# Fitting an antibody to a charged, oily face of cytochrome c oxidase assembly factor 5

This site on cytochrome c oxidase assembly factor 5, from Galdieria, mixes oily side chains with lysines and arginines across its helices and loops. A binder has to cover the greasy parts without stranding the charges beside them.

The target sequence: MGKSCKGLFDELVRCLSNSDCVKNHPDRKTALKDCAKSNGSDVSDYCKGVRDSYYKCRRAAFDMRKRISGVPGY

The starting antibody Fv: VH: EVHLLESGGNLVQPGGSLRLSCAASGFTSSDSIMSWVRQAPGKGLEWVSGVLLDRGTTDYADAVKGRFTITRDNSKNTLYLQMNSLRAEDTAIYYCAKFYVFSVFDDSDSWGQGTLVTVSS VL: DIQMTQSPSSLSASVGDRVTITCQASQDTNFMFAWYQQKPGKAPELRIYDDSLLNTGVPSRFSGSGSGTDFTFTISSLQPEDIATYYCQQLKRFPFTFGPGTKVDIK

In silico complex, binder last:
Amino acid sequence: MGKSCKGLFDELVRCLSNSDCVKNHPDRKTALKDCAKSNGSDVSDYCKGVRDSYYKCRRAAFDMRKRISGVPGY
Amino acid sequence: EVHLLESGGNLVQPGGSLRLSCAASGFTSSDSIMSWVRQAPGKGLEWVSGVLLDRGTTDYADAVKGRFTITRDNSKNTLYLQMNSLRAEDTAIYYCAKFYVFSVFDDSDSWGQGTLVTVSS
Amino acid sequence: DIQMTQSPSSLSASVGDRVTITCQASQDTNFMFAWYQQKPGKAPELRIYDDSLLNTGVPSRFSGSGSGTDFTFTISSLQPEDIATYYCQQLKRFPFTFGPGTKVDIK
Repeated sequence: MGKSCKGLFDELVRCLSNSDCVKNHPDRKTALKDCAKSNGSDVSDYCKGVRDSYYKCRRAAFDMRKRISGVPGY
Repeated sequence: EVHLLESGGNLVQPGGSLRLSCAASGFTSSDSIMSWVRQAPGKGLEWVSGVLLDRGTTDYADAVKGRFTITRDNSKNTLYLQMNSLRAEDTAIYYCAKFYVFSVFDDSDSWGQGTLVTVSS
Repeated sequence: DIQMTQSPSSLSASVGDRVTITCQASQDTNFMFAWYQQKPGKAPELRIYDDSLLNTGVPSRFSGSGSGTDFTFTISSLQPEDIATYYCQQLKRFPFTFGPGTKVDIK
């Protein structure tokens, strides 16, 4: 089984939801999406670290399936 | 904002060849995946081929392996699909699509309008 | 390859009805999963990404739920402009397979 990113996803949602960025965001439906992109002080350094870990987790999950490099789809 | 424009769709005979182009304008993240997706008349969407932009890794649907080649010209921000040994079942609208698979919470898919390929005697 | 199934293949509902479409993946998609709306003669448009997140500008009547292998797309109050075919897609690994589609009509 490849590593599940669920723990990182849940923590990212939690830390973004508590951020000043989300709390002050004008649109509840897009707040998490918009604030996940923030590089400002309205999202904590801890939460930015969780974001980077979640990105790396998703990247690793995609790359985990072995492929023959440089050979189209064979 | 990314805009995708396909071209090169045409009527060809079985066994023929055709090259599709997809011109991209606007910002393109290096960790996105550009793909060709086709839709035969009255049918569903079928992923055909893709390239992971930062690695150059490519892959193909089984139905087109060995006949189609995806390439990219980074200097022109253009994706190509070389289609050889065309068959009637390759008849479809071919869409160029850009997927931001790895971006956190990113909604950034982009699709072109499609270009029609008809393979008929 | 990850196989995608979708149910139902078609449905008809009245304006204002709650519409539910399901999708199953043969393997865990690890949040790399999306829902598209396609109107006749047009390219698909992203509605839901990362399992449950609404794309920018998508009306709040659309929602996605589920995770892993089992996913649900919901329109809480069907509107005439929602007539379309809906597709799920996994983006965890090549080939980025789509579900077979669900055609939604107004009766």

Every structure and every shift in binding here is computed, not measured. H: and L: mark the antibody's heavy and light chains, and unprefixed residues are the target's. Numbering runs sequentially along each chain. Each variant is built on, and compared with, the best design so far.

## The helical face and F62

Q: What happens with H:F105Y + L:F94Y?

A: The variant ranks lower. Originally, H:F105 in CDR-H3 rests against F9, L12, L16 and A36, while L:F94 in CDR-L3 meets F62. With tyrosines, no reliable pose emerges. A hydroxyl may be costly to bury in either oily spot.

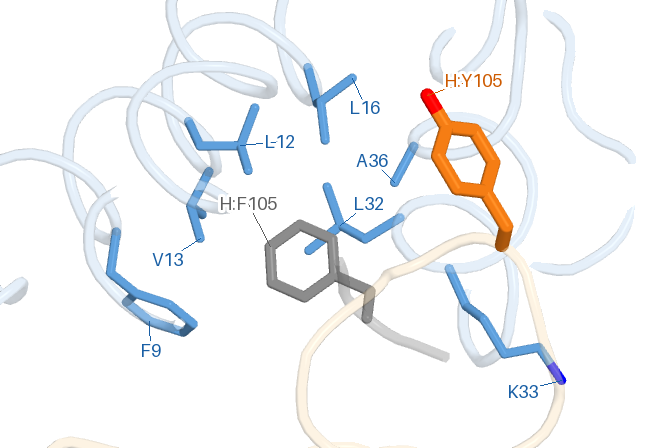
H:F105Y laid onto the earlier pose near F9, L12, L16 and A36, with the old side chain gray, the new one orange and target residues blue. In every panel, a dashed line is a polar contact in that particular model; the text counts only contacts that most of the models share.

Q: How does H:T58S + L:F96G fare?

A: It ranks about the same and is not kept. H:58 in CDR-H2 has no lasting contact either way. Glycine gives up CDR-L3's L:F96 contact with F62, while H:D31 gains packing on Y55 and a salt bridge to R59, which may compensate.

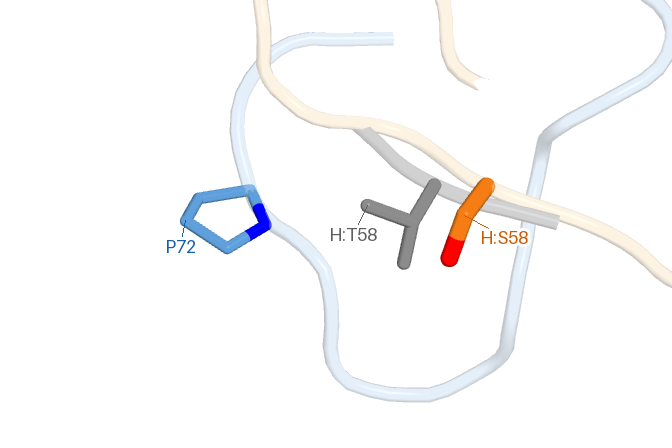
H:T58S with P72.

Q: What about H:F105L + L:Y49F?

A: Predicted affinity holds level, so the starting design stays. Leucine keeps F9, L12 and A36 and trades L16 for L32, suggesting that this patch accepts a nonaromatic hydrophobe. Framework position L:49 loses its contact with K33.

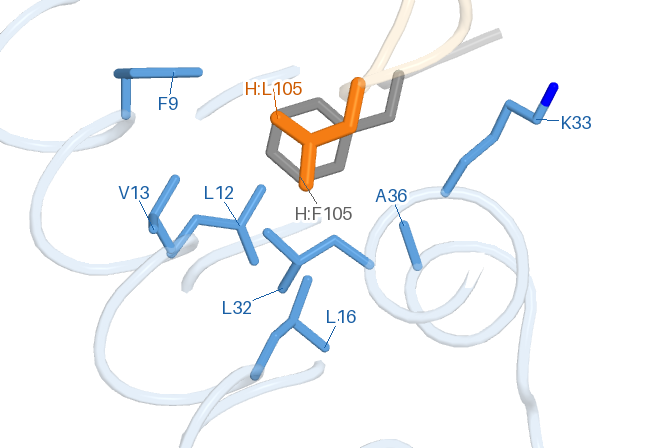
H:F105L among F9, L12, L16, L32 and A36.

## Around Y55, R59 and the edges

Q: Where does H:L52A + L:F96D land?

A: It ranks lower. H:L52 in CDR-H2 only grazes R59 and F62, L:F96 leans on F62, and the variant cannot be placed with confidence. Since glycine is tolerated at L:96, a charge beside F62 is a likelier problem than the missing ring, though H:L52A may contribute.

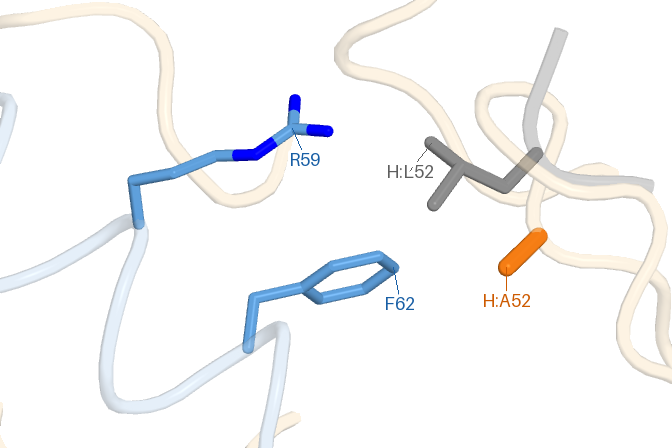
H:L52A beside R59 and F62.

Q: What comes of H:D54S + H:F105L?

A: The pair is expected to reduce affinity. Serine in CDR-H2 merely brushes R59, where aspartate forms a salt bridge. Leucine still covers F9, L12 and A36. As H:F105L appears in a neutral variant above, suspicion falls on the lost bridge, even though H:D31 now pairs with R59.

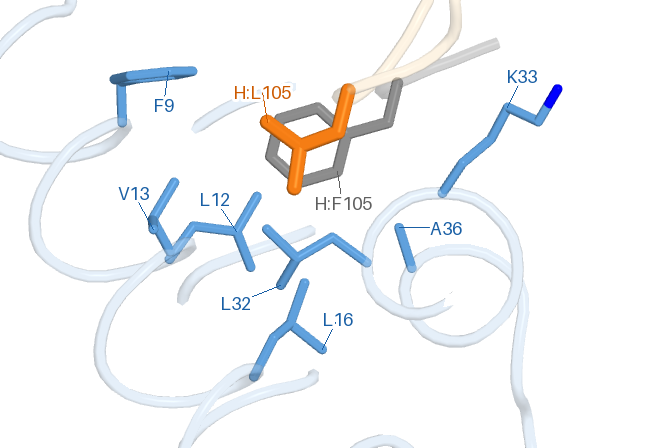
H:F105L near F9, L12, L16 and A36.

Q: And H:V104Y + L:F94E?

A: This variant ranks lower. H:V104 in CDR-H3 nestles against R51, Y54 and Y55, and L:F94 touches F62. The new binding mode is uncertain. Tyrosine may crowd the helix, or glutamate may suit F62 poorly.

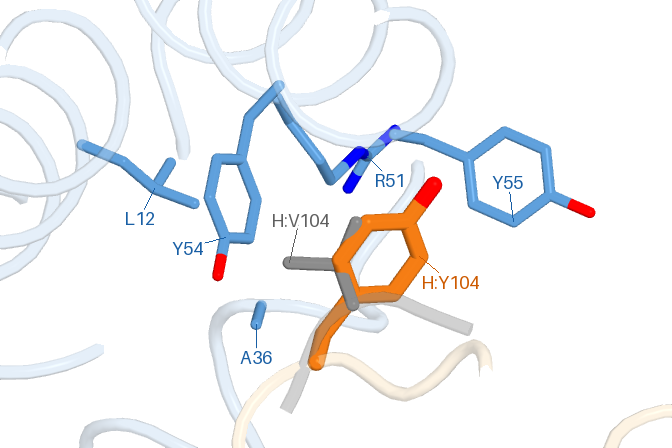
H:V104Y with R51, Y54 and Y55.

Q: What does H:D31M + L:Y49Q do?

A: It is expected to reduce affinity. Methionine in CDR-H1 packs against Y55 but cannot make the aspartate's hydrogen bond. Glutamine leaves K33 and barely reaches R58. The pose shifts and L:T56 loses its hydrogen bond to K33, so the cost may be spread widely.

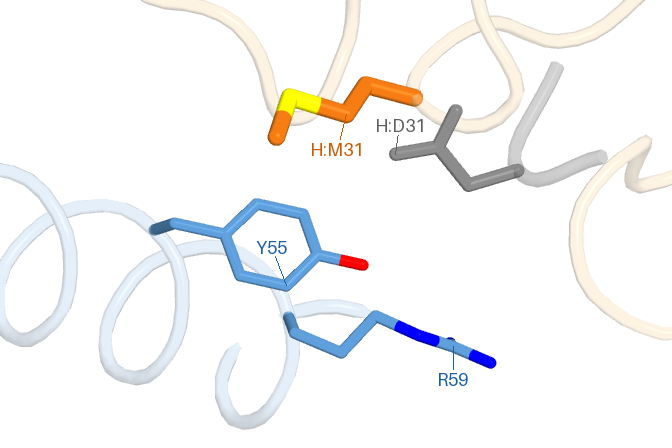
H:D31M beside Y55 and R59.

Q: How does L:N30I + L:L54R compare?

A: The ranking is essentially unchanged, and neither change is adopted. Isoleucine in CDR-L1 keeps the C5 contact and adds A61. In CDR-L2, leucine hardly touches K29 and arginine finds no steady partner.

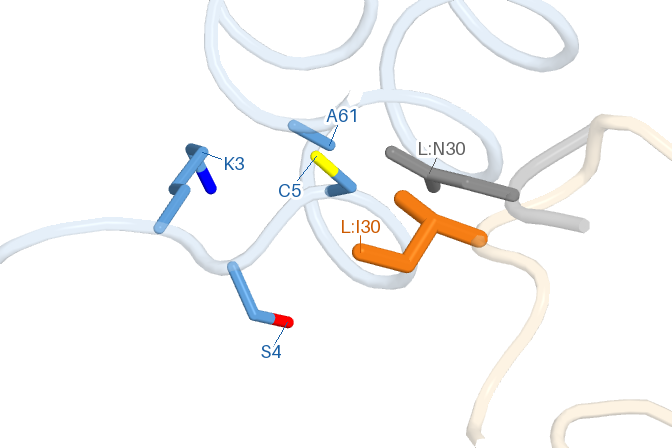
L:N30I near C5 and A61.

Q: What follows from H:D31N + H:T58V?

A: Predicted affinity falls. Asparagine keeps the hydrogen bond to Y55 and also packs there, while H:58 remains out of contact, so the contacts do not explain the drop. Removing a negative charge near R59 is one possibility.

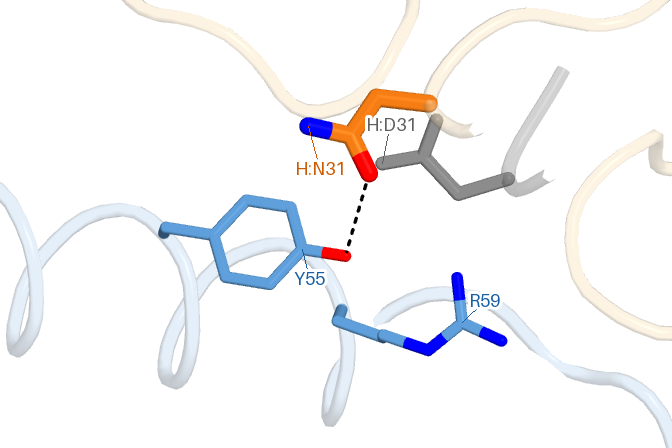
H:D31N with Y55 and R59.

## The F62 loop and its surroundings

Q: What is the effect of H:I33V + L:F94L?

A: The pair is expected to enhance affinity and becomes the best design so far. Valine in CDR-H1 lets go of the isoleucine's F62 contact. Leucine retains F62 and adds a backbone hydrogen bond with R65, and H:D31 gains packing on Y55. Smaller side chains may let the target loop settle differently, but neither change can claim the credit alone.

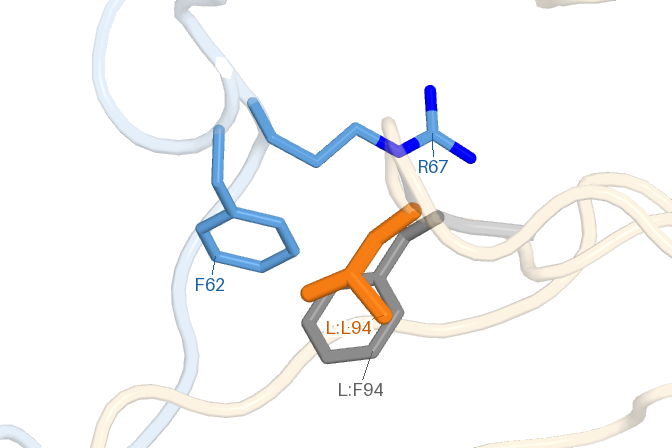
L:F94L near F62 and R67.

Q: How about H:D54N + L:F96K?

A: It ranks far lower, with no trustworthy pose. Asparagine removes the charge that pairs with R59, and lysine replaces a ring on F62 with a positive charge near an arginine-rich loop. Either could be responsible.

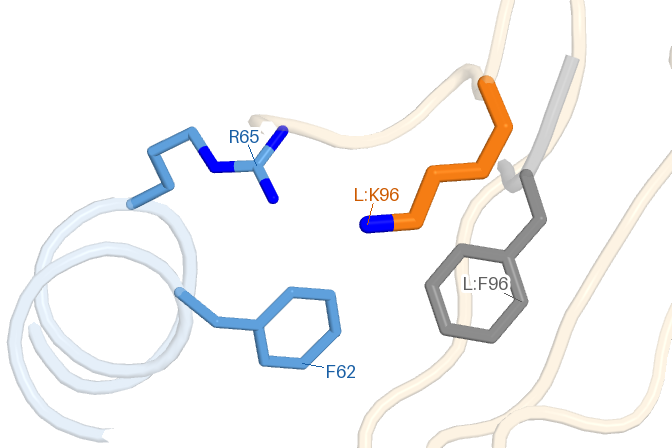
L:F96K near F62 and R65.

Q: What happens with H:D59Q + L:N30T?

A: A large loss of affinity is expected, and the complex is poorly defined. H:D59 in CDR-H2 bridges to R67 in the starting design but has no steady partner now. L:N30 hydrogen-bonds to the C5 backbone and packs on C5 and A61. Threonine might miss that bond, yet isoleucine is tolerated earlier, so the cause stays unclear.

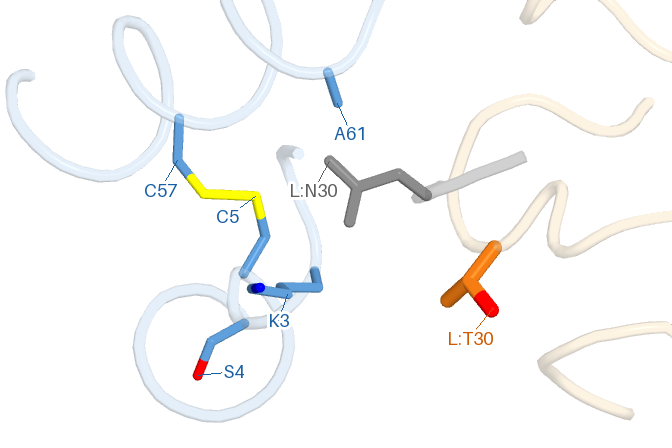
L:N30T near C5 and A61.

Q: Where does H:F102D + L:L53I stand?

A: It ranks far lower and yields no dependable pose. H:F102 in CDR-H3 lies against Y55, R59 and F62, whereas L:L53 in CDR-L2 only skims F9. Losing the ring is the likelier cause, since aspartate cannot cover that surface, even with arginines nearby.

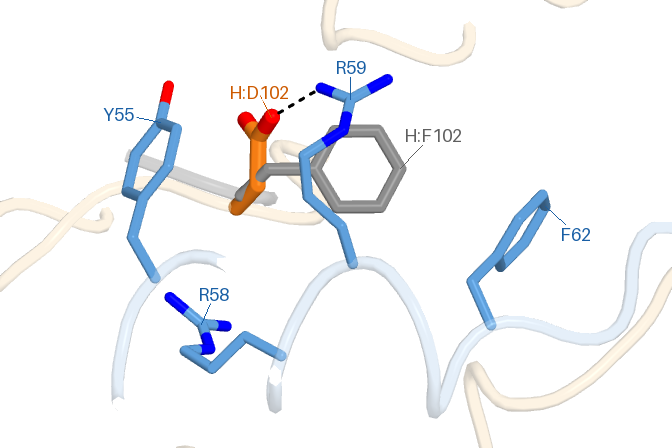
H:F102D among Y55, R58, R59 and F62.

## The light-chain loops

Q: What does L:F31I + L:K92R bring?

A: It ranks higher, and both changes carry forward. Isoleucine in CDR-L1 keeps K6 and F9 but drops the C5 contact and the backbone hydrogen bond with R58. In CDR-L3, lysine simply packs on A61, while arginine hydrogen-bonds to its backbone and lies against R65 despite their like charges. L:N30 also gains a bond to the K3 backbone, and H:D31 bridges to R59. These polar links may outweigh the losses.

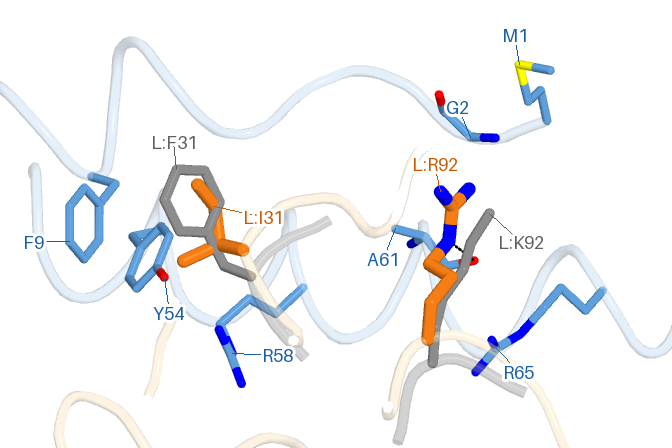
L:F31I + L:K92R with F9, R58, A61 and R65.

Q: And H:L52I + L:L91I?

A: Expected affinity is about the same, so both leucines stay. H:52 packs on F62 with either isomer, and L:91 in CDR-L3 remains at that ring's fringe.

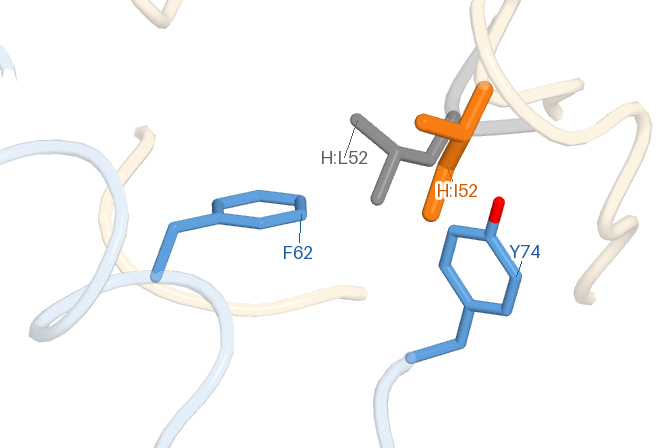
H:L52I with F62 and Y74.

Q: How does L:D50S + L:Q90H fare?

A: The pair is expected to reduce affinity sharply. In CDR-L2, the salt bridge from L:D50 to R58 gives way to a serine touching F9. L:90 has no steady target contact either way. The lost bridge is the natural suspect, though histidine could disturb CDR-L3.

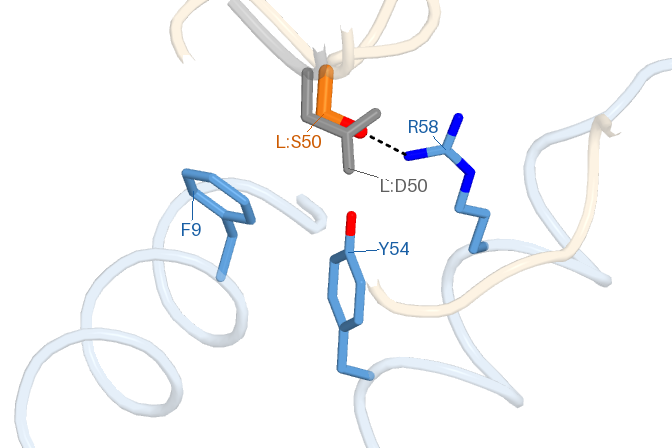
L:D50S near F9, Y54 and R58.

Q: What results from H:Y100E + L:L94A?

A: The variant ranks higher and is kept. L:L94 by now only grazes F62 and R65, but alanine packs on M64 and makes a backbone-to-backbone hydrogen bond with D63. L:R92 bonds to D63 in the same way, and H:V33 and H:D59 reach M64. The small side chain probably makes room for the loop. H:100 in CDR-H3 has no steady contact before or after, although its new charge might help near this basic surface.

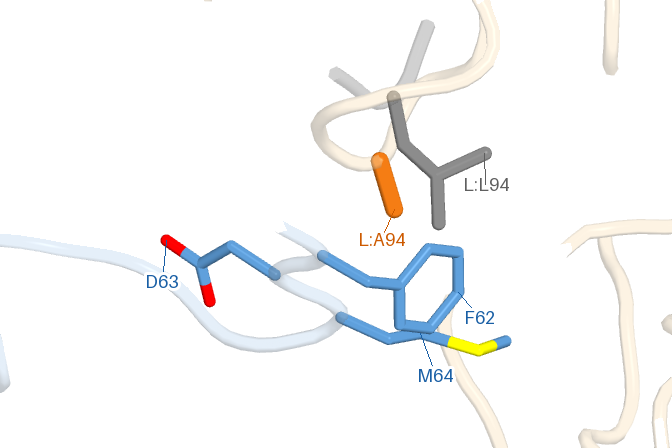
L:L94A with F62, D63 and M64.

## What this target wants

The best design overall carries H:I33V + H:Y100E + L:F31I + L:K92R + L:F94A and ranks far higher than the start. Its interface is confidently predicted, with L:I31 regaining the C5 contact and the backbone bond with R58.

The final sequence: VH: EVHLLESGGNLVQPGGSLRLSCAASGFTSSDSVMSWVRQAPGKGLEWVSGVLLDRGTTDYADAVKGRFTITRDNSKNTLYLQMNSLRAEDTAIYYCAKFEVFSVFDDSDSWGQGTLVTVSS VL: DIQMTQSPSSLSASVGDRVTITCQASQDTNIMFAWYQQKPGKAPELRIYDDSLLNTGVPSRFSGSGSGTDFTFTISSLQPEDIATYYCQQLRRAPFTFGPGTKVDIK

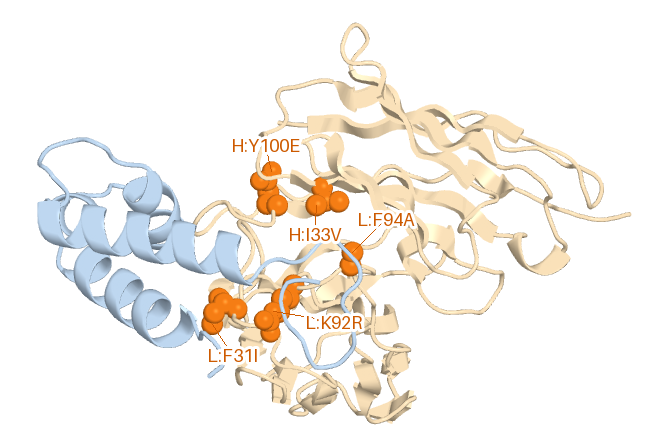
The final complex, with the target pale blue, the binder pale orange and side chains that differ from the start as orange spheres.

The predictions favor a hydrophobic CDR-H3: a ring at H:102 against Y55, R59 and F62, a compact valine at H:104, and phenylalanine or leucine at H:105 on the patch around F9 and L12. They favor acids facing the basic residues, with L:D50 at R58 and H:D31 and H:D54 at R59. H:D107 likewise pairs with K33, though it is never varied.

Along the loop from A61 to M64, the preferred design uses small side chains at H:33 and L:94, arginine at L:92 and backbone hydrogen bonds. L:N30 and L:I31 hold the stretch from K3 to F9.

Avoid neutralizing the acids at R58 and R59, placing charges against F62, or putting tyrosine at H:104 or H:105. Because every variant changes two positions, these preferences are inferences from paired changes.